# Antibody Fv design against a putative gamma-glutamylcyclotransferase

The starting design is an antibody Fv set against a mostly looped surface of a putative gamma-glutamylcyclotransferase from Eubacteriales, possibly one domain of that protein. All structures and changes in binding here come from computation, not experiment.

Target: MIKIFVYGTLMRGGCYHKQFLAGHKFLGKGVISDYALYDLGSYPGIVPEEGEQVKGEVYGIDWRTMHKIDDLEDKGSLYSRKRVKVMLEDGKFTRAYIYVWNGPVSPENKVDFDRQPWREKDS

Starting Fv: VH: QVQLQESGPGLVAPSQSLSITCTVSGFSLSSSEVNWVRQPPGKGLEWLGMIYDERYLYYNSALKSRLSISKDNSKSQVFLKMNSLHTDDTARYYCARTDKLRLDYWGQGTTLTVSS VL: DIVLTQSPASLSASVGETVTITCRASGNIKNMVAWYQQKQGKSPQLLVYSAHKLADGVPSRFSGSGSGTQYSLKINSLQPEDFGSYYCQHFGSLPLTFGGGTKLEIK

Computed backbone of the complex, before any changes:
């Protein structure tokens, strides 16, 4: 079982959740440290930033699903896949894969922790 | 089908202002990023700027003092305005949709000639 | 700003030949590279994104490769419809910049 931490369009209610994560085990809500969340318009991204935190969801998946998500996230270009420590709501820690944004961000588009999780905008 | 179409004045005198409109169809402008790119005759491509909304608006730093990009989602239109035109601004002007910072659909472009 | 240096500036080749166009970046752009084809009198069209992925409808004779600061577009078995100009573009930082272009002429 592979663990993934998601913070954007793959979360419950997100536009890609049903396609990629429906039927996979939800392991809990969690928080990662030393990453900041940025609104990129139609999707979000996280970048390393000491002292910042990101809210998200942890799922158990298989390698086939990981491959599909790698393609969705354009791994090795737009996003890099990394493994990090996640603090779950019960205070336990787990390790999960995340997708880290490699592109540009603007400071005015940072999503502070109290305004997380990121939400898709209505059209 | 996704379409973008530019329209502009064609010929403008130096020191005046340019206004070009990009009309889009086949996708929701309110949830999309649109770029402006220009190409002087016989030369390469130059990125001018990108808009998603007023918080997600970026300009080429060399031209920022003269550029303004805006959009009207209800009209499916994106606008490029450029002040203080020089003859060096003579180019074909394109609008293009972004797919995660790649320009996947382009308009046919509209030619601007800056001449006295 | 990231500067993209394309080479060659122009290239002549025969139908059936294999050609390679290069794009060198002034800094690491982490495979955030796209390639565009522009036929004379037409708008640019996306060929390759993320250094190596083909856009929909692009023939498999086109391929992209590279990493870090060095990237290439390769066209195998050149066809008459492949002539025109080719541009690389990075999207690793703002502003987005294009290479100077490569004009491909078919003998």
């Amino acid at each position: 079982m592979i663990k993934i931490f998601v913070y954007g369009t793959l979360m419950r209610g997100g536009c890609y959740h049903k396609q990629f994560l429906a039927g996979h085990k939800f392991l809990g809500k969690g928080v990662i440290s030393d990453y900041a969340l940025y609104d990129l318009g139609s999707y979000p991204g996280i970048v390393p930033e000491e002292g910042e935190q990101v809210k998200g969801e942890v799922y158990g998946i298989d390698w086939r699903t990981m491959h599909k998500i790698d393609d969705l996230e354009d791994k090795g270009s737009l996003y890099s896949r990394k493994r990090v420590k996640v603090m779950l709501e019960d205070g336990k820690f787990t390790r999960a894969y995340i997708y880290v944004w490699n592109g540009p961000v603007s400071p005015e588009n940072k999503v502070d922790f109290d305004r997380q999780p990121w939400r898709e905008k209505d059209s | 089908q996704v379409q973008l179409q530019e329209s502009g004045p064609g010929l403008v005198a130096p020191s005046q202002s340019l206004s070009i409109t990009c009309t889009v169809s086949g996708f929701s402008l309110s949830s999309s990023e649109v770029n402006w790119v220009r190409q002087p005759p016989g030369k390469g491509l130059e990125w001018l700027g990108m808009i998603y909304d007023e918080r997600y608006l970026y300009y080429n730093s060399a031209l920022k003092s003269r550029l303004s990009i805006s959009k009207d989602n209800s009209k499916s239109q994106v606008f490029l305005k450029m002040n203080s035109l020089h003859t060096d601004d003579t180019a074909r002007y394109y609008c293009a949709r972004t797919d995660k910072l790649r320009l996947d659909y382009w308009g046919q472009g509209t030619t601007l000639t800056v001449s006295s | 700003d990231i500067v993209l240096t394309q080479s060659p500036a122009s290239l002549s080749a025969s139908v059936g030949e294999t050609v390679t166009i290069t794009c060198r970046a002034s800094g690491n752009i982490k495979n955030m590279v796209a390639w565009y084809q522009q036929k004379q009198g037409k708008s640019p069209q996306l060929l390759v994104y993320s250094a190596h992925k083909l856009a929909d409808g692009v023939p498999s004779r086109f391929s992209g490769s590279g990493s870090g600061t060095q990237y290439s577009l390769k066209i195998n078995s050149l066809q008459p419809e492949d002539f025109g100009s080719y541009y690389c573009q990075h999207f690793g930082s703002l502003p987005l910049t294009f290479g100077g272009g490569t004009k491909l002429e078919i003998k």

Numbering is sequential along each chain, and binder residues are marked heavy or light. Heavy CDR-H2 lies against target Leu40, Gly41 and Lys121, while CDR-H3 reaches target Tyr43, Leu72, Asp74 and Leu78. The light chain covers target Asp74, Gly76 to Leu78, and Asn102 to Pro104.

1. Heavy Tyr56Phe/light Met32Arg changes a tyrosine resting on target Leu40 and a methionine lying across target Ser77, Leu78, Asn102 and Gly103. Under these edits, predicted binding is much worse. The variant has no reliable placement. Arginine may bring an unpartnered charge into a snug site, though neither edit is tested alone.

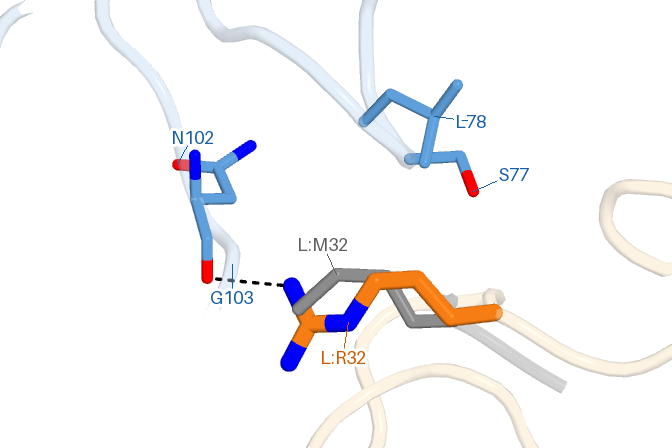
Light Met32Arg beside target Ser77, Leu78, Asn102 and Gly103, with the old side chain gray, the new one orange and the target's residues blue. Here and below, any dashes link polar atoms that lie close in one sampled model; only those that persist from model to model count as bonds in the text.

2. Light Gly92Val/Leu94Tyr replaces a glycine that grazes target Asn102 to Pro104 and a leucine touching Pro104. For this variant, predicted association is strongly disfavored relative to the best design so far. No dependable complex emerges. Valine branches close to the backbone and may distort CDR-L3, but the tyrosine could also contribute.

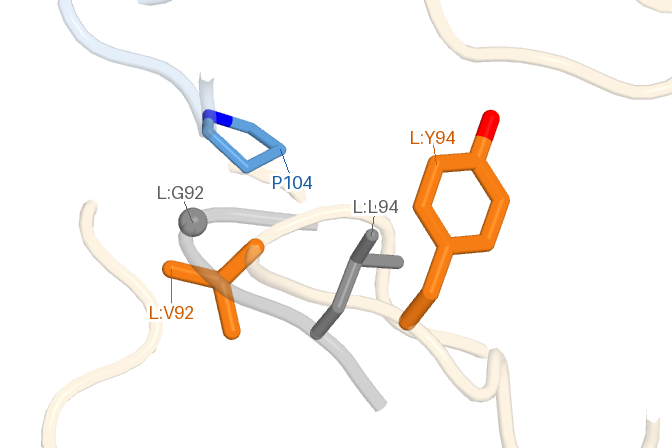
Light Gly92Val/Leu94Tyr near target Pro104.

3. Light Asn31Asp/Phe91Leu alters an asparagine hydrogen-bonded to target Ser77 and the Gly76 backbone, and a ring against target Leu78. The pair renders the modelled binder far less sticky, and its position becomes uncertain. Aspartate cannot donate a side-chain hydrogen bond as asparagine can, and leucine may cover Leu78 less fully.

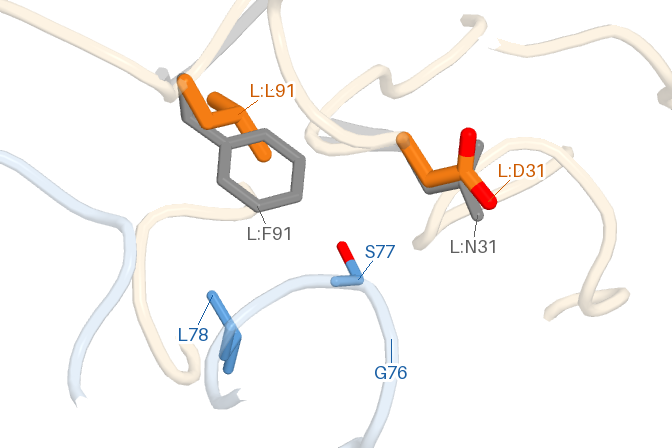
Light Asn31Asp/Phe91Leu with target Gly76, Ser77 and Leu78.

4. Heavy Tyr52Lys/light Ser50Trp replaces a ring touching target Gly41 and Lys121 and a serine hydrogen-bonded to target Asp74 and Ser77. My read of the prediction is a large loss in affinity. No convincing pose is found. Lysine would face another positive charge, while tryptophan probably crowds a small polar site.

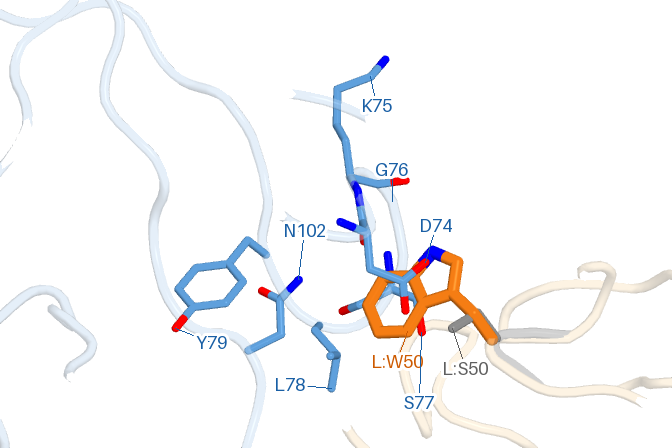
Light Ser50Trp laid onto the earlier design's pose, near target Asp74, Ser77 and Leu78.

5. Heavy Arg102Leu/light Phe91Leu changes an arginine salt-bridged to target Asp74 and, again, the ring on target Leu78. This variant looks like a step backward in predicted binding, with no trustworthy placement. Leucine cannot pair with a carboxylate. Both variants with light Phe91Leu have lost ground, although each carries a second plausible cause.

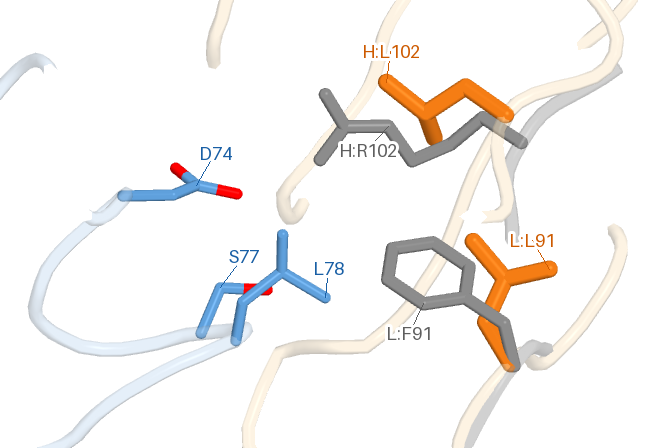
Light Phe91Leu/heavy Arg102Leu overlaid on the earlier pose, with target Asp74, Ser77 and Leu78.

6. Heavy Ser30Asn/Lys100Arg edits a serine that brushes target Ser123 and a lysine that lies against target Tyr43 and Leu78 while hydrogen-bonding to the Leu72 backbone. Once both are in place, binding is expected to increase, and they are carried forward. Heavy Arg100 keeps the lysine's contacts and adds a salt bridge to target Glu73, while heavy Asn30 bonds to the target Asp122 backbone. Hydrogen bonds also appear from heavy Glu33 to target Ser42 and from heavy Tyr58 to target Asn109. Both new side chains probably reach polar partners more easily.

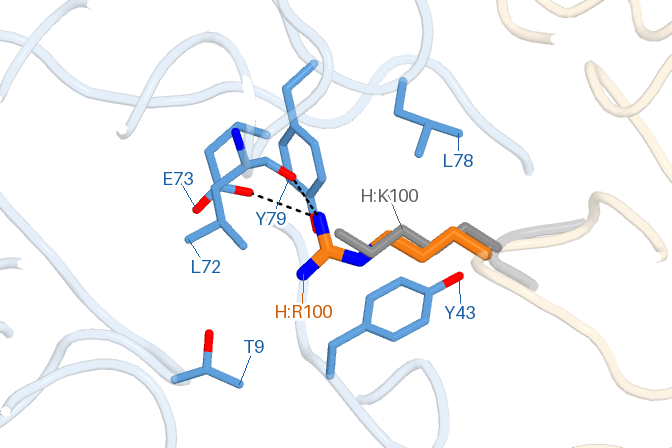
Heavy Lys100Arg among target Tyr43, Leu72, Glu73 and Leu78.

7. Next comes heavy Tyr56Phe/heavy Leu101Gly/light Gly92Tyr. The tyrosine now hydrogen-bonds to target Asp39 and also touches Gly41 and Asn109, the leucine meets target Trp101 and Pro104, and the glycine skims target Asn102 to Pro104. Under these edits, predicted binding is much better, and all three are kept. Heavy Phe56 gives up the hydrogen bond but adds target Leu40, heavy Gly101 has no lasting contact, and light Tyr92 settles on Pro104. The bonds from heavy Glu33 to the target Ser42 backbone and heavy Tyr58 to target Asn109 disappear, as does light Met32's contact with target Gly103. A ring against proline may outweigh these losses, but credit cannot be divided. Phenylalanine's acceptance here casts suspicion on light Met32Arg in variant 1.

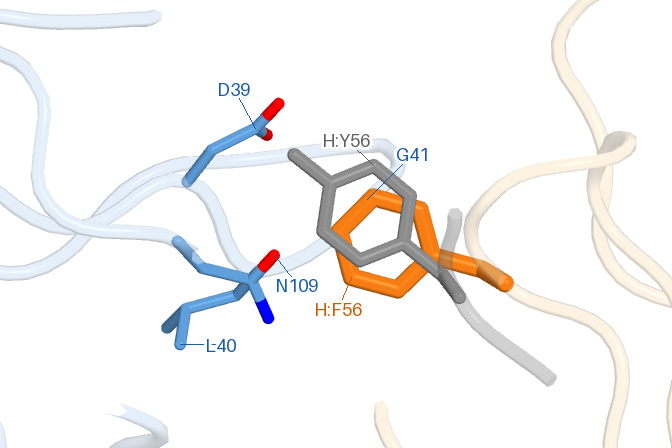
Heavy Tyr56Phe with target Asp39, Leu40, Gly41 and Asn109.

8. Heavy Tyr52Arg/Phe56Ile/Arg100His replaces the ring on target Gly41, Ser42 and Lys121, the ring on target Asp39 to Gly41 and Asn109, and the arginine at target Tyr43, Leu72 and Leu78. For this variant, computed association is heavily disfavored, and no clear binding mode remains. Flat rings probably suit the exposed backbone around Gly41, and histidine may be too short to reach Leu72.

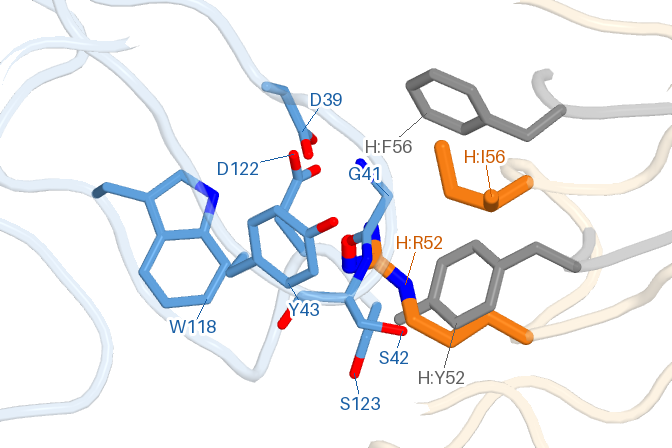
Heavy Tyr52Arg/Phe56Ile near target Asp39, Gly41, Ser42 and Tyr43.

9. Heavy Tyr52Ile/light Lys30Tyr changes the ring on target Gly41, Ser42 and Lys121 and a lysine against target Asn102. The edits leave the modelled binder less sticky. Light Tyr30 still meets Asn102, but heavy Ile52 retains only Gly41. Heavy Asn30 and Glu33 lose their hydrogen bonds, while the heavy Ser31 backbone gains one to Ser42. The ring may help hold the neighboring loop in position.

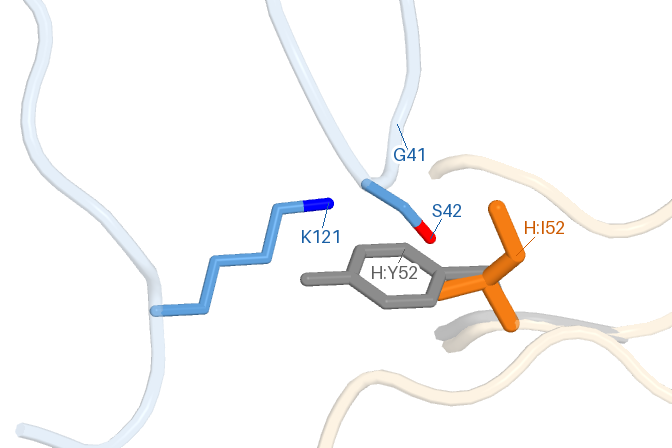
Heavy Tyr52Ile beside target Gly41, Ser42 and Lys121.

10. Heavy Arg55Phe/Phe56Pro/Arg100Thr replaces an arginine that salt-bridges to target Asp39 and hydrogen-bonds to Asn109, the adjacent ring over target Leu40 and Gly41, and the arginine reaching target Leu72. I read the prediction as a steep loss in affinity. The complex cannot be placed reliably. Two positive charges leave an acidic surface, and proline may bend CDR-H2.

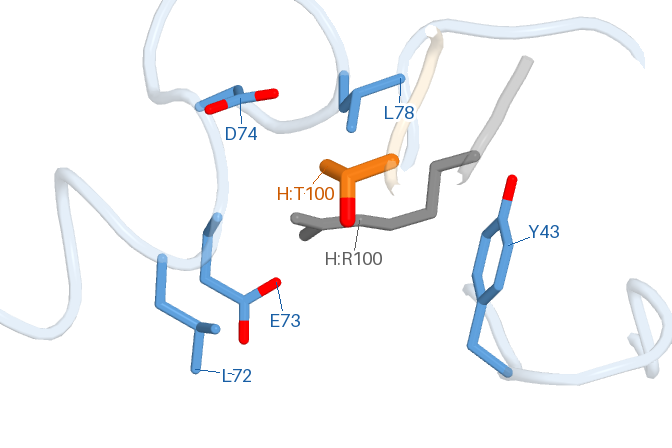
Heavy Arg100Thr superimposed on the earlier pose, with target Tyr43, Leu72, Glu73 and Leu78.

11. Heavy Arg100Lys/light Tyr92Asn edits the arginine at target Tyr43, Leu72 and Leu78 and the ring on target Pro104. This variant looks like a setback in predicted binding. Lysine keeps Tyr43 and Leu78 but misses the Leu72 backbone, and asparagine only grazes target Asn102 to Pro104. Lysine made that backbone bond in the starting design, so it is capable of it, and the missing ring may matter as much.

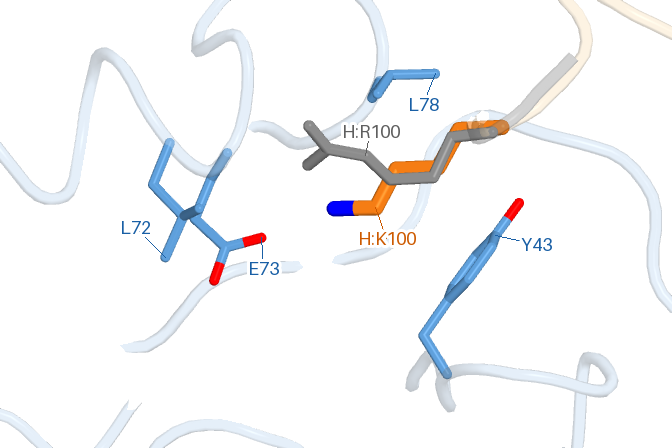
Heavy Arg100Lys with target Tyr43, Leu72, Glu73 and Leu78.

12. Heavy Ser28Pro/heavy Phe56Leu/light Ser50Glu changes a serine skimming target Ser123, the ring over target Asp39 to Gly41 and Asn109, and a serine hydrogen-bonded to target Asp74. With these included, binding is expected to fall sharply. No credible pose results. Glutamate probably repels Asp74, and leucine lacks the ring's flat face.

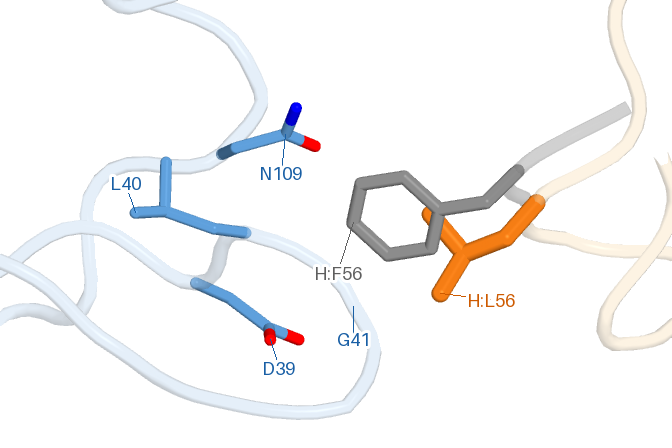
Heavy Phe56Leu set onto the earlier pose, beside target Asp39, Leu40, Gly41 and Asn109.

13. Heavy Thr98Ser/light Leu94Tyr alters two residues that, in the best design so far, have no persistent contact with the target. Under these edits, predicted binding is better, and both are retained. Neither new residue holds a contact either, so the contacts do not explain the gain. Tolerance of light Tyr94 here points toward light Gly92Val as the trouble in variant 2, although the background differs.

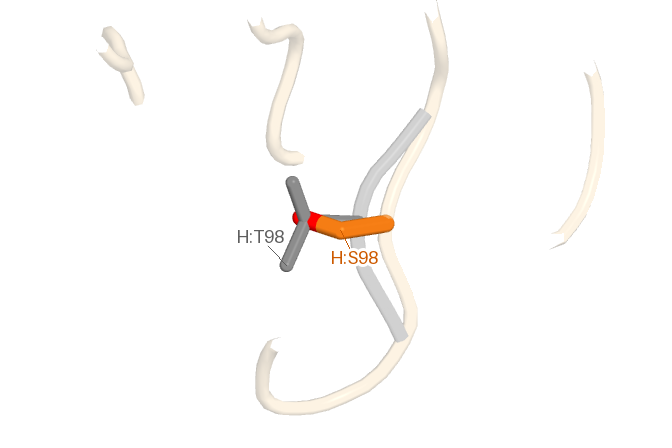
Heavy Thr98Ser, with no target residue close enough to be drawn.

14. Heavy Phe56Asp/light Tyr92Val replaces the ring over target Asp39 to Gly41 and Asn109 and the ring on target Gly103 and Pro104. For this variant, predicted association is strongly disfavored, and its placement is unresolved. Aspartate would sit beside the like-charged Asp39, and valine probably covers Pro104 poorly.

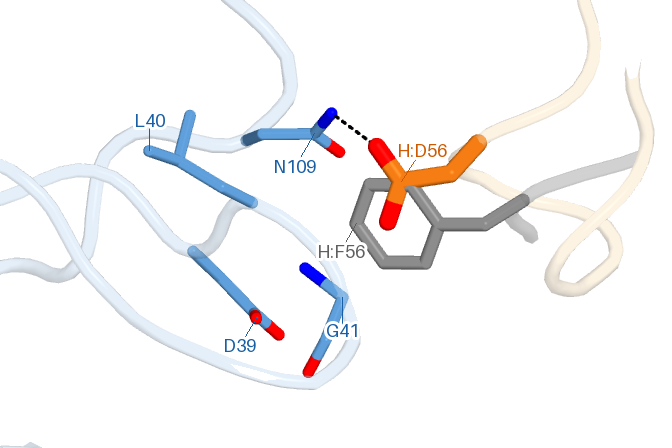
Heavy Phe56Asp near target Asp39, Leu40, Gly41 and Asn109.

The best design overall is variant 13, which carries heavy Ser30Asn/Tyr56Phe/Thr98Ser/Lys100Arg/Leu101Gly and light Gly92Tyr/Leu94Tyr. It is predicted to bind far better than the start, with a confidently modelled interface.

Final Fv: VH: QVQLQESGPGLVAPSQSLSITCTVSGFSLNSSEVNWVRQPPGKGLEWLGMIYDERFLYYNSALKSRLSISKDNSKSQVFLKMNSLHTDDTARYYCARSDRGRLDYWGQGTTLTVSS VL: DIVLTQSPASLSASVGETVTITCRASGNIKNMVAWYQQKQGKSPQLLVYSAHKLADGVPSRFSGSGSGTQYSLKINSLQPEDFGSYYCQHFYSYPLTFGGGTKLEIK

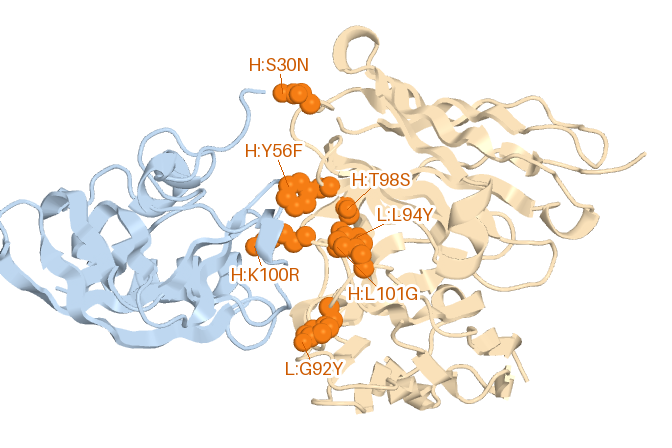
The whole final complex, with the target pale blue, the binder pale orange and side chains that differ from the start as orange spheres.

The predictions favor aromatic rings at heavy 52 and 56 over the target's Asp39 to Ser42 stretch, at light 91 against target Leu78, and at light 92 against target Pro104. Light Met32 adds flexible, uncharged cover across target Ser77, Leu78 and Asn102.

They also favor complementary charges: heavy Arg55 at target Asp39, heavy Arg102 at target Asp74, light Lys53 at target Asp71 and Asp74, and heavy Asp53 at target Lys121. Heavy 100 suits a long basic side chain, preferably arginine, that lies along target Tyr43 and Leu78 and reaches the Leu72 backbone. Small neutral hydrogen-bonders suit heavy 30, light 31 and light 50.

Since every variant combines edits, the cautions are inferences. The predictions argue against acids facing target Asp39 or Asp74, positive charge at heavy 52 or light 32, bulk at light 50, short side chains at heavy 100, and swapping the interface rings for aliphatic or small polar residues.